Target, a 3-hydroxyacyl-ACP dehydratase from unclassified Desulfobacterales (possibly one domain of the protein): MHPLEQRIAAAMRDKPRIEPNGFVSGRFFFHKDFIGFSGHFPGYPILPACVQIASAFFLIRKTTPSGLFPTLLEKAKFILEIHPEDEVRIDCTRLPESGQEAWKAAVYSGKDLAATFHLTFQKAGGDHE

Starting binder, an antibody Fv: VH: EVQLVQSGPELKKPGASVKVSCKASGYTFTDYNMNWVRQAPGQGLEWMGWINTGTGKATYADDFKGRFVFSLDTSVSTAYLQISSLKAEDTAVYYCEREDYKSNWGQGTLVTVSS VL: DIQVTQSPSSLSASVGDRVTITCITSTDDLVVINWYQQKPGKVPKLLISGNEYLQPGVPSRFSGSGSGTDFTLTISSLQPEDVATYYCLQFDDTPDTFGQGTKVEIK

Here is the predicted structure of the unmutated complex.
Amino acid sequence: MHPLEQRIAAAMRDKPRIEPNGFVSGRFFFHKDFIGFSGHFPGYPILPACVQIASAFFLIRKTTPSGLFPTLLEKAKFILEIHPEDEVRIDCTRLPESGQEAWKAAVYSGKDLAATFHLTFQKAGGDHE
Amino acid sequence: EVQLVQSGPELKKPGASVKVSCKASGYTFTDYNMNWVRQAPGQGLEWMGWINTGTGKATYADDFKGRFVFSLDTSVSTAYLQISSLKAEDTAVYYCEREDYKSNWGQGTLVTVSS
Amino acid sequence: DIQVTQSPSSLSASVGDRVTITCITSTDDLVVINWYQQKPGKVPKLLISGNEYLQPGVPSRFSGSGSGTDFTLTISSLQPEDVATYYCLQFDDTPDTFGQGTKVEIK
């Protein structure tokens, strides 16, 4: 996944904003020539759900240098289409009540909520549950 | 219209301190990190670091850890660079720059350190 | 920290020439390069972000390319208004690093 991750990094508008207590936010600008629009869809480019999820994962990994292994995606809602050159913000919040590394992601197009989903991880070198 | 207006030029002696201000307007100040960049006369650009305007956390490049301090006053949308124990080699133009792909730069502040 | 080596330090070319400026980074891990133009007495101006994405209002004769450790700014047909110093900047969540700059002049 190195090529997609590199293209996600190149789409960042500024450095991720990381706060104590499990919050990270990143802003993105996916140029009209971004590879993720290739074939999705001819004449009507839409930012793929997998790119939105990969972008959230990219941000969450910034909070845990030792590494995270994704184990679950759930509660996904894709509410609005995101088009080339929309101003995108992704806010990721750690869910503190979980015994697992669980995060909520919210994807915004401008001020409008475009998607939400939950990602659960296992830490690298952590327990086997 | 995004604007970054910096304080005026400073003439200082070695060992003194200086505080450069960068007042932002035309956007929500706490939504964008603020970068600081140095350019010595006739030299290239040096990236000094940034401050997260939402949290106040500063990150410094290795050469700028110590005598260089970034700070904020969010009530007046202003970022500050303070340099202590000034040396002749600190003579430079100091820029603030709003971190975004639509890069916006302050006009620069010349700090001259001379005996 | 990441080191960025920019070459050449200066060049002189004729109007209409193809000009190539190179930045080489000390790491290949998720390197993102922005390119800036600084005309004498002016503040720097962002030309290209994200290795290859041309900023609005920047002439199409400017292009950026590269991956891994090698990144290039190209001016396909040099114009008199392109006289400036050009800088690459590696951009990520570690301390950023400018290249030393390339001064471009017209013969």
């Amino acid at each position: 996944m190195h090529p997609l991750e590199q293209r996600i990094a190149a789409a960042m508008r500024d450095k991720p904003r990381i706060e104590p207590n499990g919050f990270v936010s990143g802003r993105f600008f996916f140029h009209k020539d971004f590879i993720g629009f290739s074939g999705h869809f001819p004449g009507y480019p839409i930012l793929p759900a997998c790119v939105q999820i990969a972008s959230a994962f990219f941000l969450i990994r910034k909070t845990t240098p030792s590494g995270l292994f994704p184990t679950l995606l759930e509660k996904a809602k894709f509410i609005l289409e995101i088009h080339p050159e929309d101003e995108v913000r992704i806010d990721c919040t750690r869910l503190p009540e979980s015994g697992q590394e669980a995060w909520k992601a919210a994807v915004y197009s401008g001020k409008d909520l475009a998607a939400t989903f939950h990602l659960t991880f296992q830490k690298a070198g952590g327990d086997h549950e | 219209e995004v604007q970054l207006v910096q304080s005026g030029p400073e003439l200082k002696k070695p060992g003194a301190s200086v505080k450069v201000s960068c007042k932002a307007s035309g956007y929500t100040f706490t939504d964008y990190n603020m970068n600081w960049v140095r350019q010595a006369p006739g030299q290239g650009l040096e990236w000094m670091g940034w401050i997260n305007t939402g949290t106040g956390k500063a990150t410094y490049a290795d050469d700028f850890k110590g005598r260089f301090v970034f700070s904020l006053d969010t009530s007046v949308s202003t970022a500050y660079l303070q340099i202590s124990s000034l040396k002749a080699e600190d003579t430079a133009v100091y820029y603030c720059e709003r971190e975004d792909y639509k890069s916006n730069w302050g006009q620069g502040t010349l700090v001259t350190v001379s005996s | 920290d990441i080191q960025v080596t920019q070459s050449p330090s200066s060049l002189s070319a004729s109007v209409g020439d193809r000009v190539t400026i190179t930045c080489i980074t000390s790491t290949d891990d998720l390197v993102v390069i922005n390119w800036y133009q600084q005309k004498p007495g002016k503040v720097p101006k962002l030309l290209i972000s994200g290795n290859e994405y041309l900023q609005p209002g920047v002439p199409s004769r400017f292009s950026g390319s590269g991956s891994g450790t090698d990144f290039t700014l190209t001016i396909s047909s040099l114009q008199p208004e392109d006289v400036a110093t050009y800088y690459c900047l590696q951009f990520d969540d570690t301390p950023d690093t400018f290249g030393q700059g390339t001064k471009v002049e017209i013969k």

The site centered on a target loop running from Met12 to Pro16, flanked by an N-terminal helix and by strands bearing Arg17 and Arg27. It was rich in charge, with Arg13, Asp14 and Lys15 side by side. Binder residues are labeled HC (heavy chain) or LC (light chain), and unlabeled residues belong to the target. Numbering is sequential along each chain and follows no antibody scheme.

All structures and outcomes were model predictions, and none was tested experimentally. Each variant was compared with the baseline, the best design up to that point.

LC Val31, in CDR-L1, formed a backbone hydrogen bond with Gln6 and was mutated to Thr. Introducing Thr brought a decline in predicted binding. The new residue only grazed Gln6, although HC Tyr32 gained a hydrogen bond to Arg27. The more polar side chain may have shifted the loop enough to break the backbone contact.

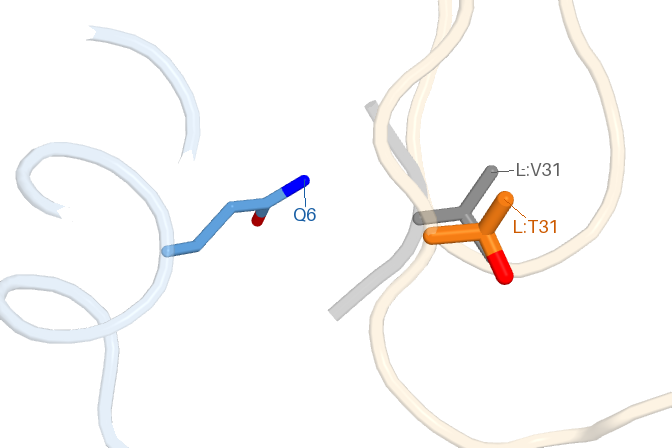
LC Val31 to Thr beside target Gln6, with the old side chain in gray, the new one in orange and the target in blue. In every panel, a dashed line is a polar contact in that particular model; the description keeps to bonds found in a majority of the models.

HC Asn52, in CDR-H2, hydrogen-bonded to Arg17 and was changed to Asp. The variant's predicted affinity was far lower than the baseline's, and no reliable binding geometry emerged. An acid might have seemed a natural partner for arginine, but without a dependable structure the loss could not be explained.

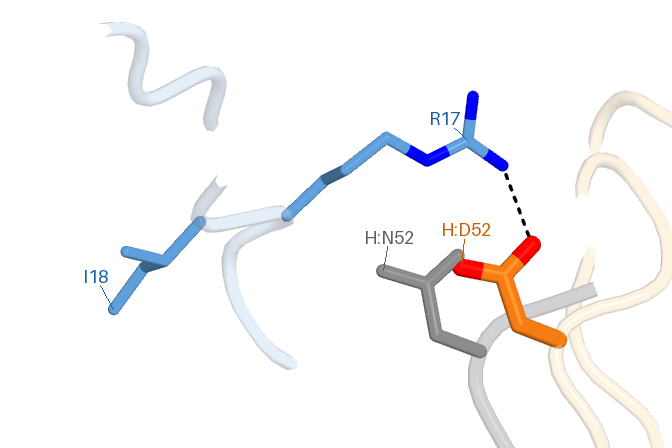
HC Asn52 to Asp, with target Arg17 and Ile18.

HC Tyr101 to Lys replaced a CDR-H3 residue that lay against Arg13 and Phe29 and shared a backbone hydrogen bond with Arg13. The mutation likely left complex formation about unchanged. Lys kept that bond, packed against Met12 and Arg13, and hydrogen-bonded to the backbone of Ala10 and Met12. These gains may have been offset by the lost Phe29 contact and by HC Arg98 coming close to the like-charged Arg13.

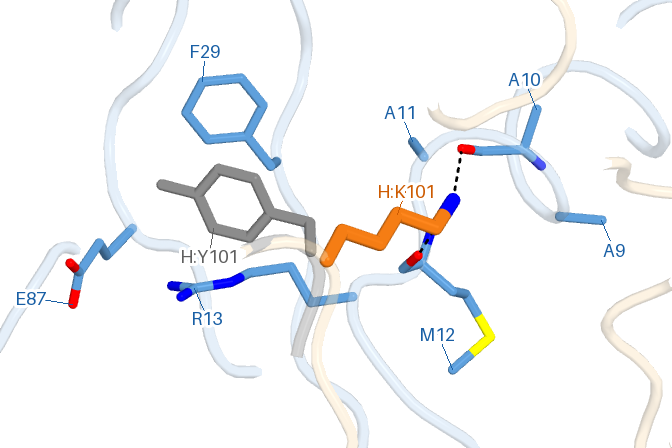
HC Tyr101 to Lys, with target Ala9 through Arg13, Phe29 and Glu87.

LC Phe91, in CDR-L3, rested on Asp14 and Lys15 and was mutated to Tyr. With Tyr in place, the binder was predicted to bind far worse, and its placement on the target became uncertain. One possible reason was that the ring sat too snugly against the central loop to accommodate a hydroxyl.

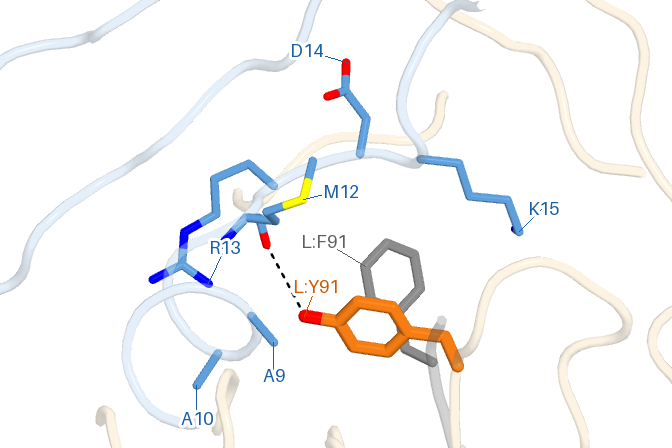
LC Phe91 to Tyr, with target Ala9 through Lys15.

LC Asp93 to Tyr altered a CDR-L3 residue that packed against Lys62 and formed a salt bridge with it. This was likely a major setback, and the complex could not be modeled with confidence. Tyr could not supply the negative charge that complemented Lys62, and its bulk may have added to the cost.

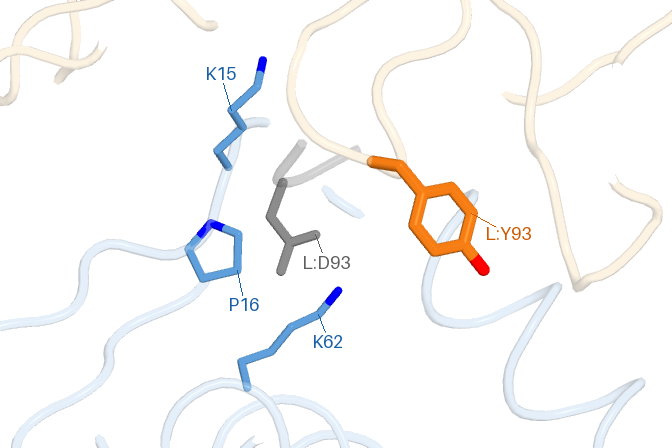
LC Asp93 to Tyr, laid onto the baseline's pose, with target Lys15, Pro16 and Lys62.

HC Thr55, in CDR-H2, made only marginal contact with Glu19 and was changed to Gln. The substitution produced essentially no shift in predicted binding. The longer side chain brushed Ile18, Glu19 and Pro20 without engaging them firmly, as might be expected at the rim of an interface.

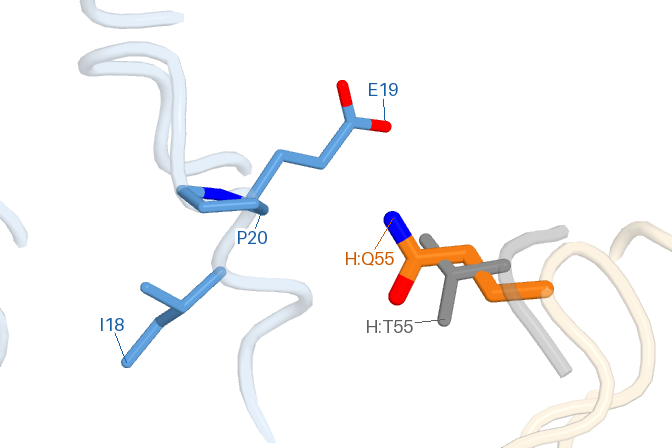
HC Thr55 to Gln, with target Ile18, Glu19 and Pro20.

The neighboring HC Gly54, which lay just within reach of Arg17, was mutated to Ser. Modeled affinity was about the same as the baseline's. Ser added a hydrogen bond to Glu19, but such a peripheral bond probably offered little over hydrogen bonding to water.

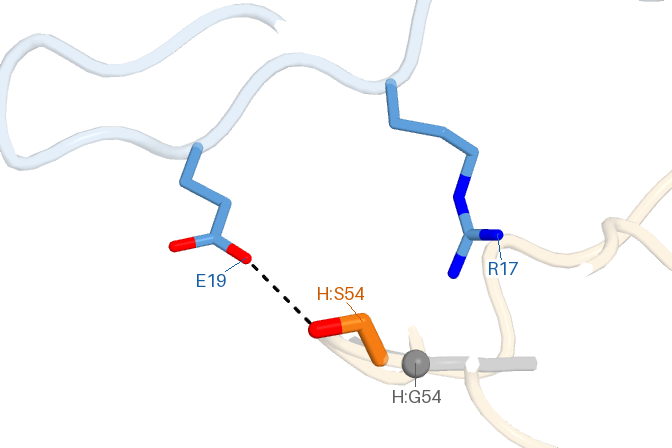
HC Gly54 to Ser, with target Arg17 and Glu19.

HC Glu99 to Asp shortened a CDR-H3 side chain that packed against Asp14 and Lys15. The Glu formed a salt bridge with Lys15 and hydrogen-bonded to its backbone, while sitting close to the like charge of Asp14. The mutation was predicted to disfavor complex formation strongly, and it yielded no trustworthy structure. Asp may have kept the repulsion from Asp14 while lacking the reach to pair with Lys15.

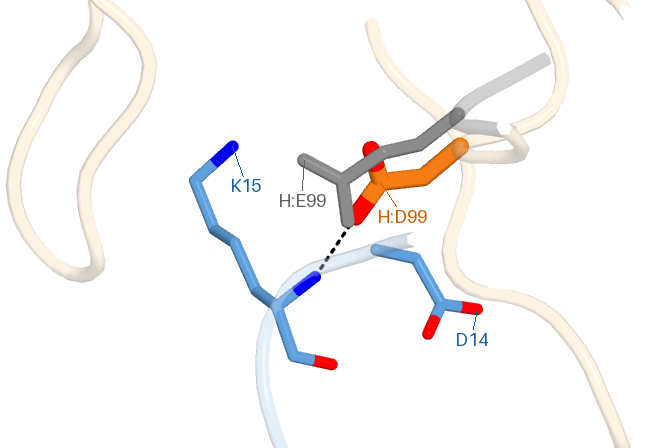
HC Glu99 to Asp, with target Asp14 and Lys15.

HC Glu99 to Arg reversed the charge at the same position, next to Asp14 and Lys15. With Arg in place, the binder was predicted to bind far better, and this variant became the baseline. Arg packed against Asp14, and HC Asn33 gained a hydrogen bond to the Lys15 backbone. The position's own bonds to Lys15 disappeared, as did a salt bridge between HC Asp100 and Arg13. Relief of the repulsion from Asp14, which either acid would have suffered, plausibly outweighed these losses.

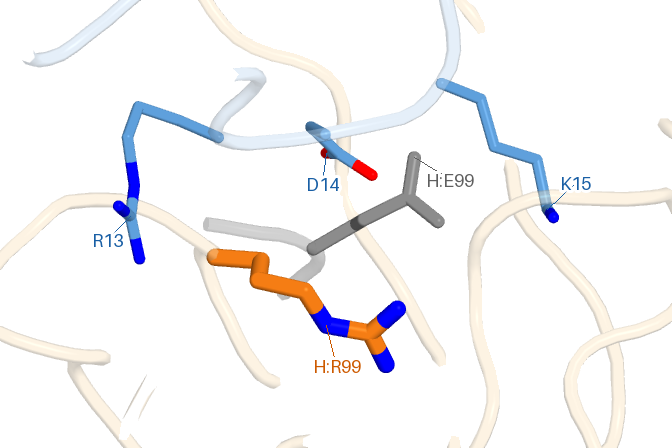
HC Glu99 to Arg, with target Arg13, Asp14 and Lys15.

HC Asp31, in CDR-H1, was changed to Glu. In the new baseline it had a backbone hydrogen bond to Arg27 and a salt bridge to Lys111. The mutation was likely neutral. Glu kept the backbone bond and moved its salt bridge to Arg27, while LC Phe91 gained contact with Met12. Exchanging one basic partner for another apparently made little difference.

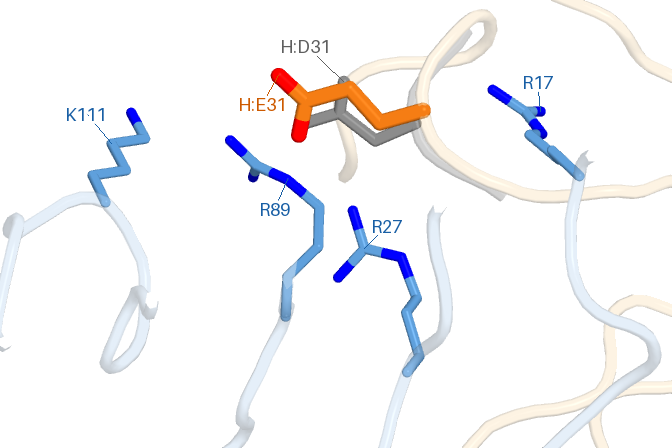
HC Asp31 to Glu, with target Arg17, Arg27, Arg89 and Lys111.

LC Leu30, in CDR-L1, nestled against Met1, Glu5 and Gln6 and was mutated to Phe. Introducing the ring weakened predicted binding. Phe retained Glu5 and reached Phe58 but gave up Met1 and Gln6, and the salt bridge from HC Asp100 to Arg13 returned. The flat ring probably fitted the start of the helix less well than the branched Leu.

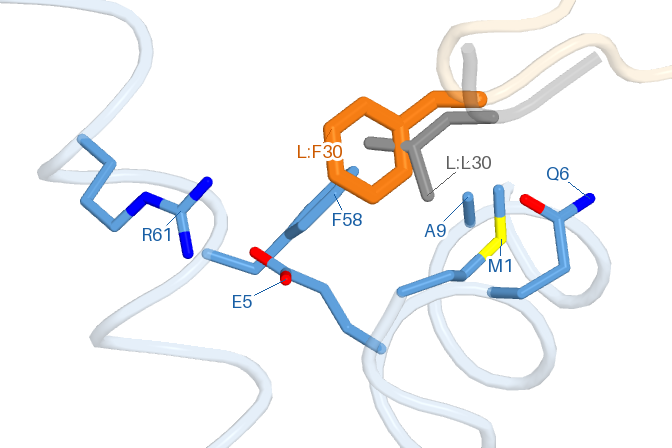
LC Leu30 to Phe, with target Met1, Glu5, Gln6, Ala9, Phe58 and Arg61.

HC Asn52 to Asp was examined again on the baseline carrying HC Arg99, where the Asn both packed against Arg17 and hydrogen-bonded to it. Predicted affinity was lower than the baseline's. Asp formed a salt bridge with Arg17, and HC Tyr32 gained a hydrogen bond to Arg13, but HC Asn33 and HC Thr53 lost their hydrogen bonds to Arg17. The neutral amide seemed to support a network around Arg17 that the acid disrupted, which could also account for the earlier result.

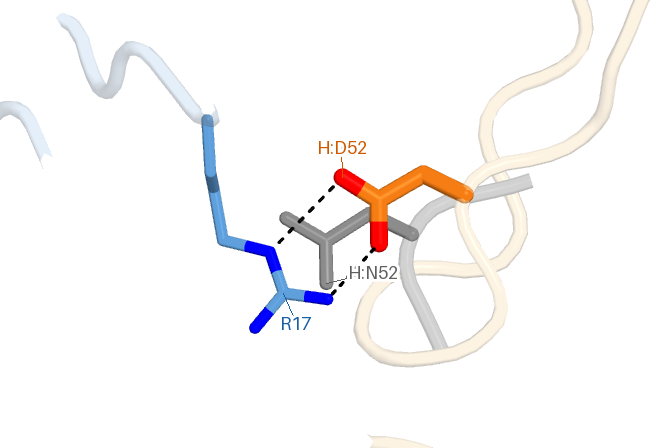
HC Asn52 to Asp in the HC Arg99 background, with target Arg17.

LC Pro95 to Leu changed a CDR-L3 residue that only skimmed Lys15. The mutation likely favored complex formation and was carried forward. Leu itself made no closer contact, but LC Phe91 gained packing against Met12 and Lys15, and HC Thr55 against Glu19. The benefit therefore appeared indirect, perhaps because removing the proline's backbone constraint let the loop settle.

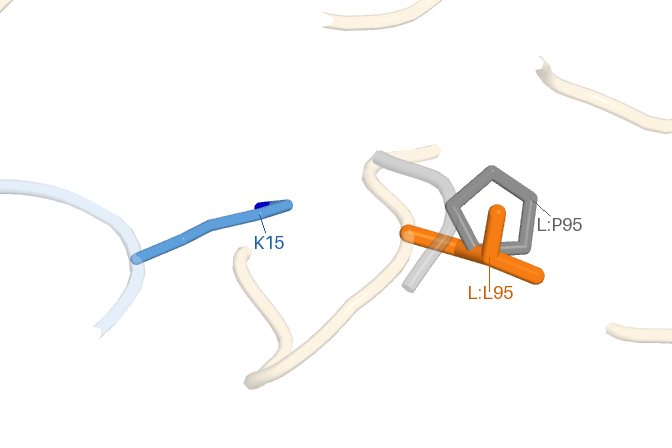
LC Pro95 to Leu, with target Lys15.

HC Asp100, in CDR-H3, was mutated to Asn. It had a backbone hydrogen bond to Arg13 and lay near the like-charged Glu87. With Asn in place, the binder plausibly bound the target better, and the variant became the baseline. Asn kept the backbone bond and packed against Phe29. HC Tyr32 moved against Glu87, HC Asp31 formed a salt bridge with Arg27, and HC Asn33 gained a backbone hydrogen bond to Asp14. Contacts were lost between HC Tyr32 and Arg17, HC Thr55 and Glu19, and HC Arg99 and Asp14. Because the two residues are similar in shape, removing the charge near Glu87 was the likeliest cause of the gain.

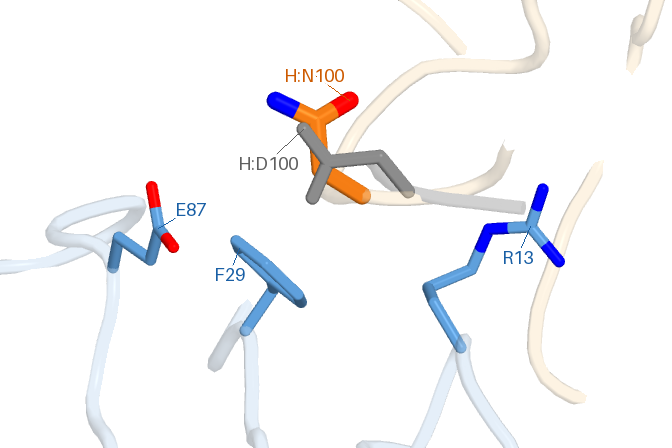
HC Asp100 to Asn, with target Arg13, Phe29 and Glu87.

HC Thr30 to Ala trimmed a CDR-H1 residue whose backbone hydrogen-bonded to Arg17. The change was likely of no consequence for binding. Ala preserved the bond, suggesting that the Thr side chain had contributed little.

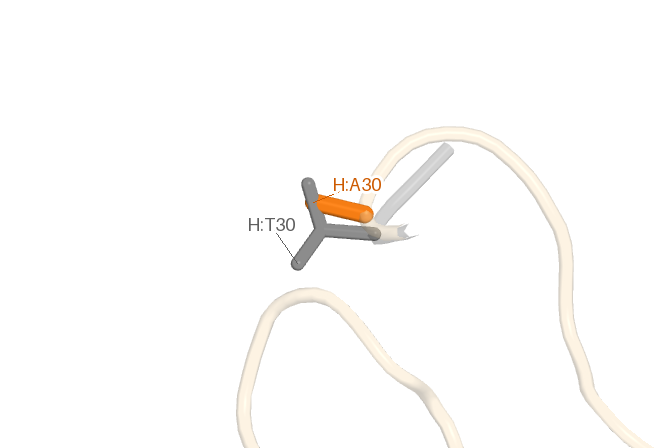
HC Thr30 to Ala, with no target residue close enough to be drawn.

LC Gly50, in CDR-L2, made glancing contact with Ala10 and was changed to Val. The substitution brought a large decline in predicted binding. Val packed against Ala10, but HC Tyr32 lost contact with Glu87, and HC Arg99 drew away from Arg13, shedding both packing and a like-charge approach. The branched side chain may have acted as a wedge against the helix or strained a backbone suited to glycine.

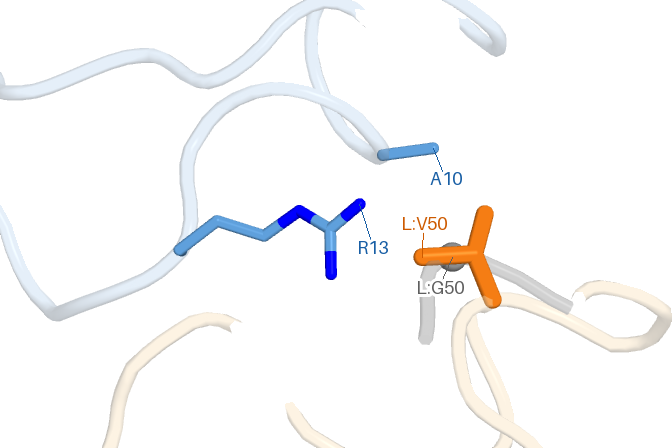
LC Gly50 to Val, with target Ala10 and Arg13.

HC Tyr101, by then resting on Phe29 and Glu85, was mutated to Phe. Predicted affinity was close to the baseline's. The ring kept the same contacts, so the hydroxyl appeared dispensable.

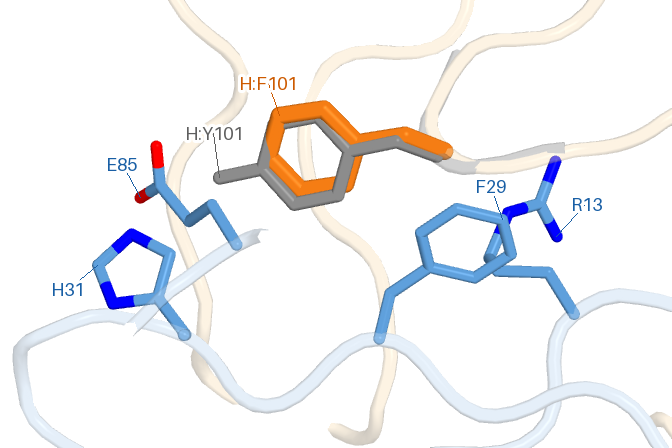
HC Tyr101 to Phe, with target Arg13, Phe29, His31 and Glu85.

The best design combined HC Glu99 to Arg, LC Pro95 to Leu and HC Asp100 to Asn. It was predicted to bind far better than the starting Fv, and its interface was modeled with confidence.

Final sequence: VH: EVQLVQSGPELKKPGASVKVSCKASGYTFTDYNMNWVRQAPGQGLEWMGWINTGTGKATYADDFKGRFVFSLDTSVSTAYLQISSLKAEDTAVYYCERRNYKSNWGQGTLVTVSS VL: DIQVTQSPSSLSASVGDRVTITCITSTDDLVVINWYQQKPGKVPKLLISGNEYLQPGVPSRFSGSGSGTDFTLTISSLQPEDVATYYCLQFDDTLDTFGQGTKVEIK

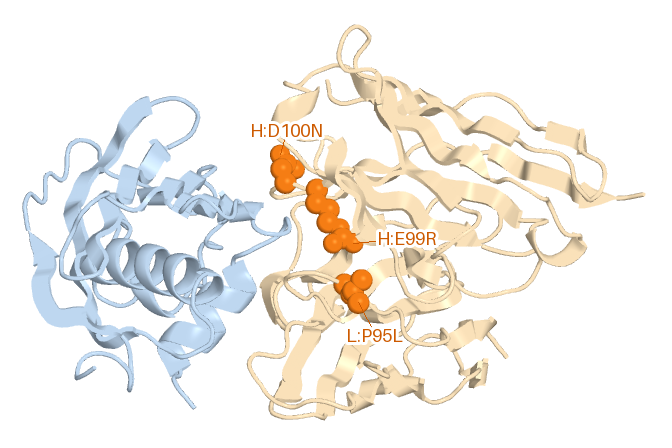
The whole final complex, with the target in pale blue, the binder in pale orange and the side chains that differ from the start as orange spheres.

Overall, the predictions favored a binder that enclosed the target's central loop without bringing acids up to Asp14 or Glu87. In CDR-H3, this meant Arg at HC 99, even though it ended up near Arg13 and Lys15, and neutral Asn at HC 100. Acids did suit other positions: LC Asp93 paired with Lys62, and HC 31 accepted Asp or Glu near Arg27. The final model also paired LC Asp96 with Lys15 and LC Glu52 with Arg7, although neither position was varied. Arg17 was best served by neutral hydrogen bonding from HC Asn33, HC Asn52 and HC Thr53.

On the light chain, the models favored Phe at LC 91 against Met12 through Lys15, with Leu in place of Pro nearby at LC 95. Along the helix, they preferred aliphatic residues at LC 30 and 31 and glycine at LC 50. HC 30, 54, 55 and 101 tolerated the substitutions tried, without predicted gain. The choices to avoid were acids at HC 52, 99 and 100, Phe at LC 30, Thr at LC 31, Val at LC 50, and Tyr at LC 91 or 93.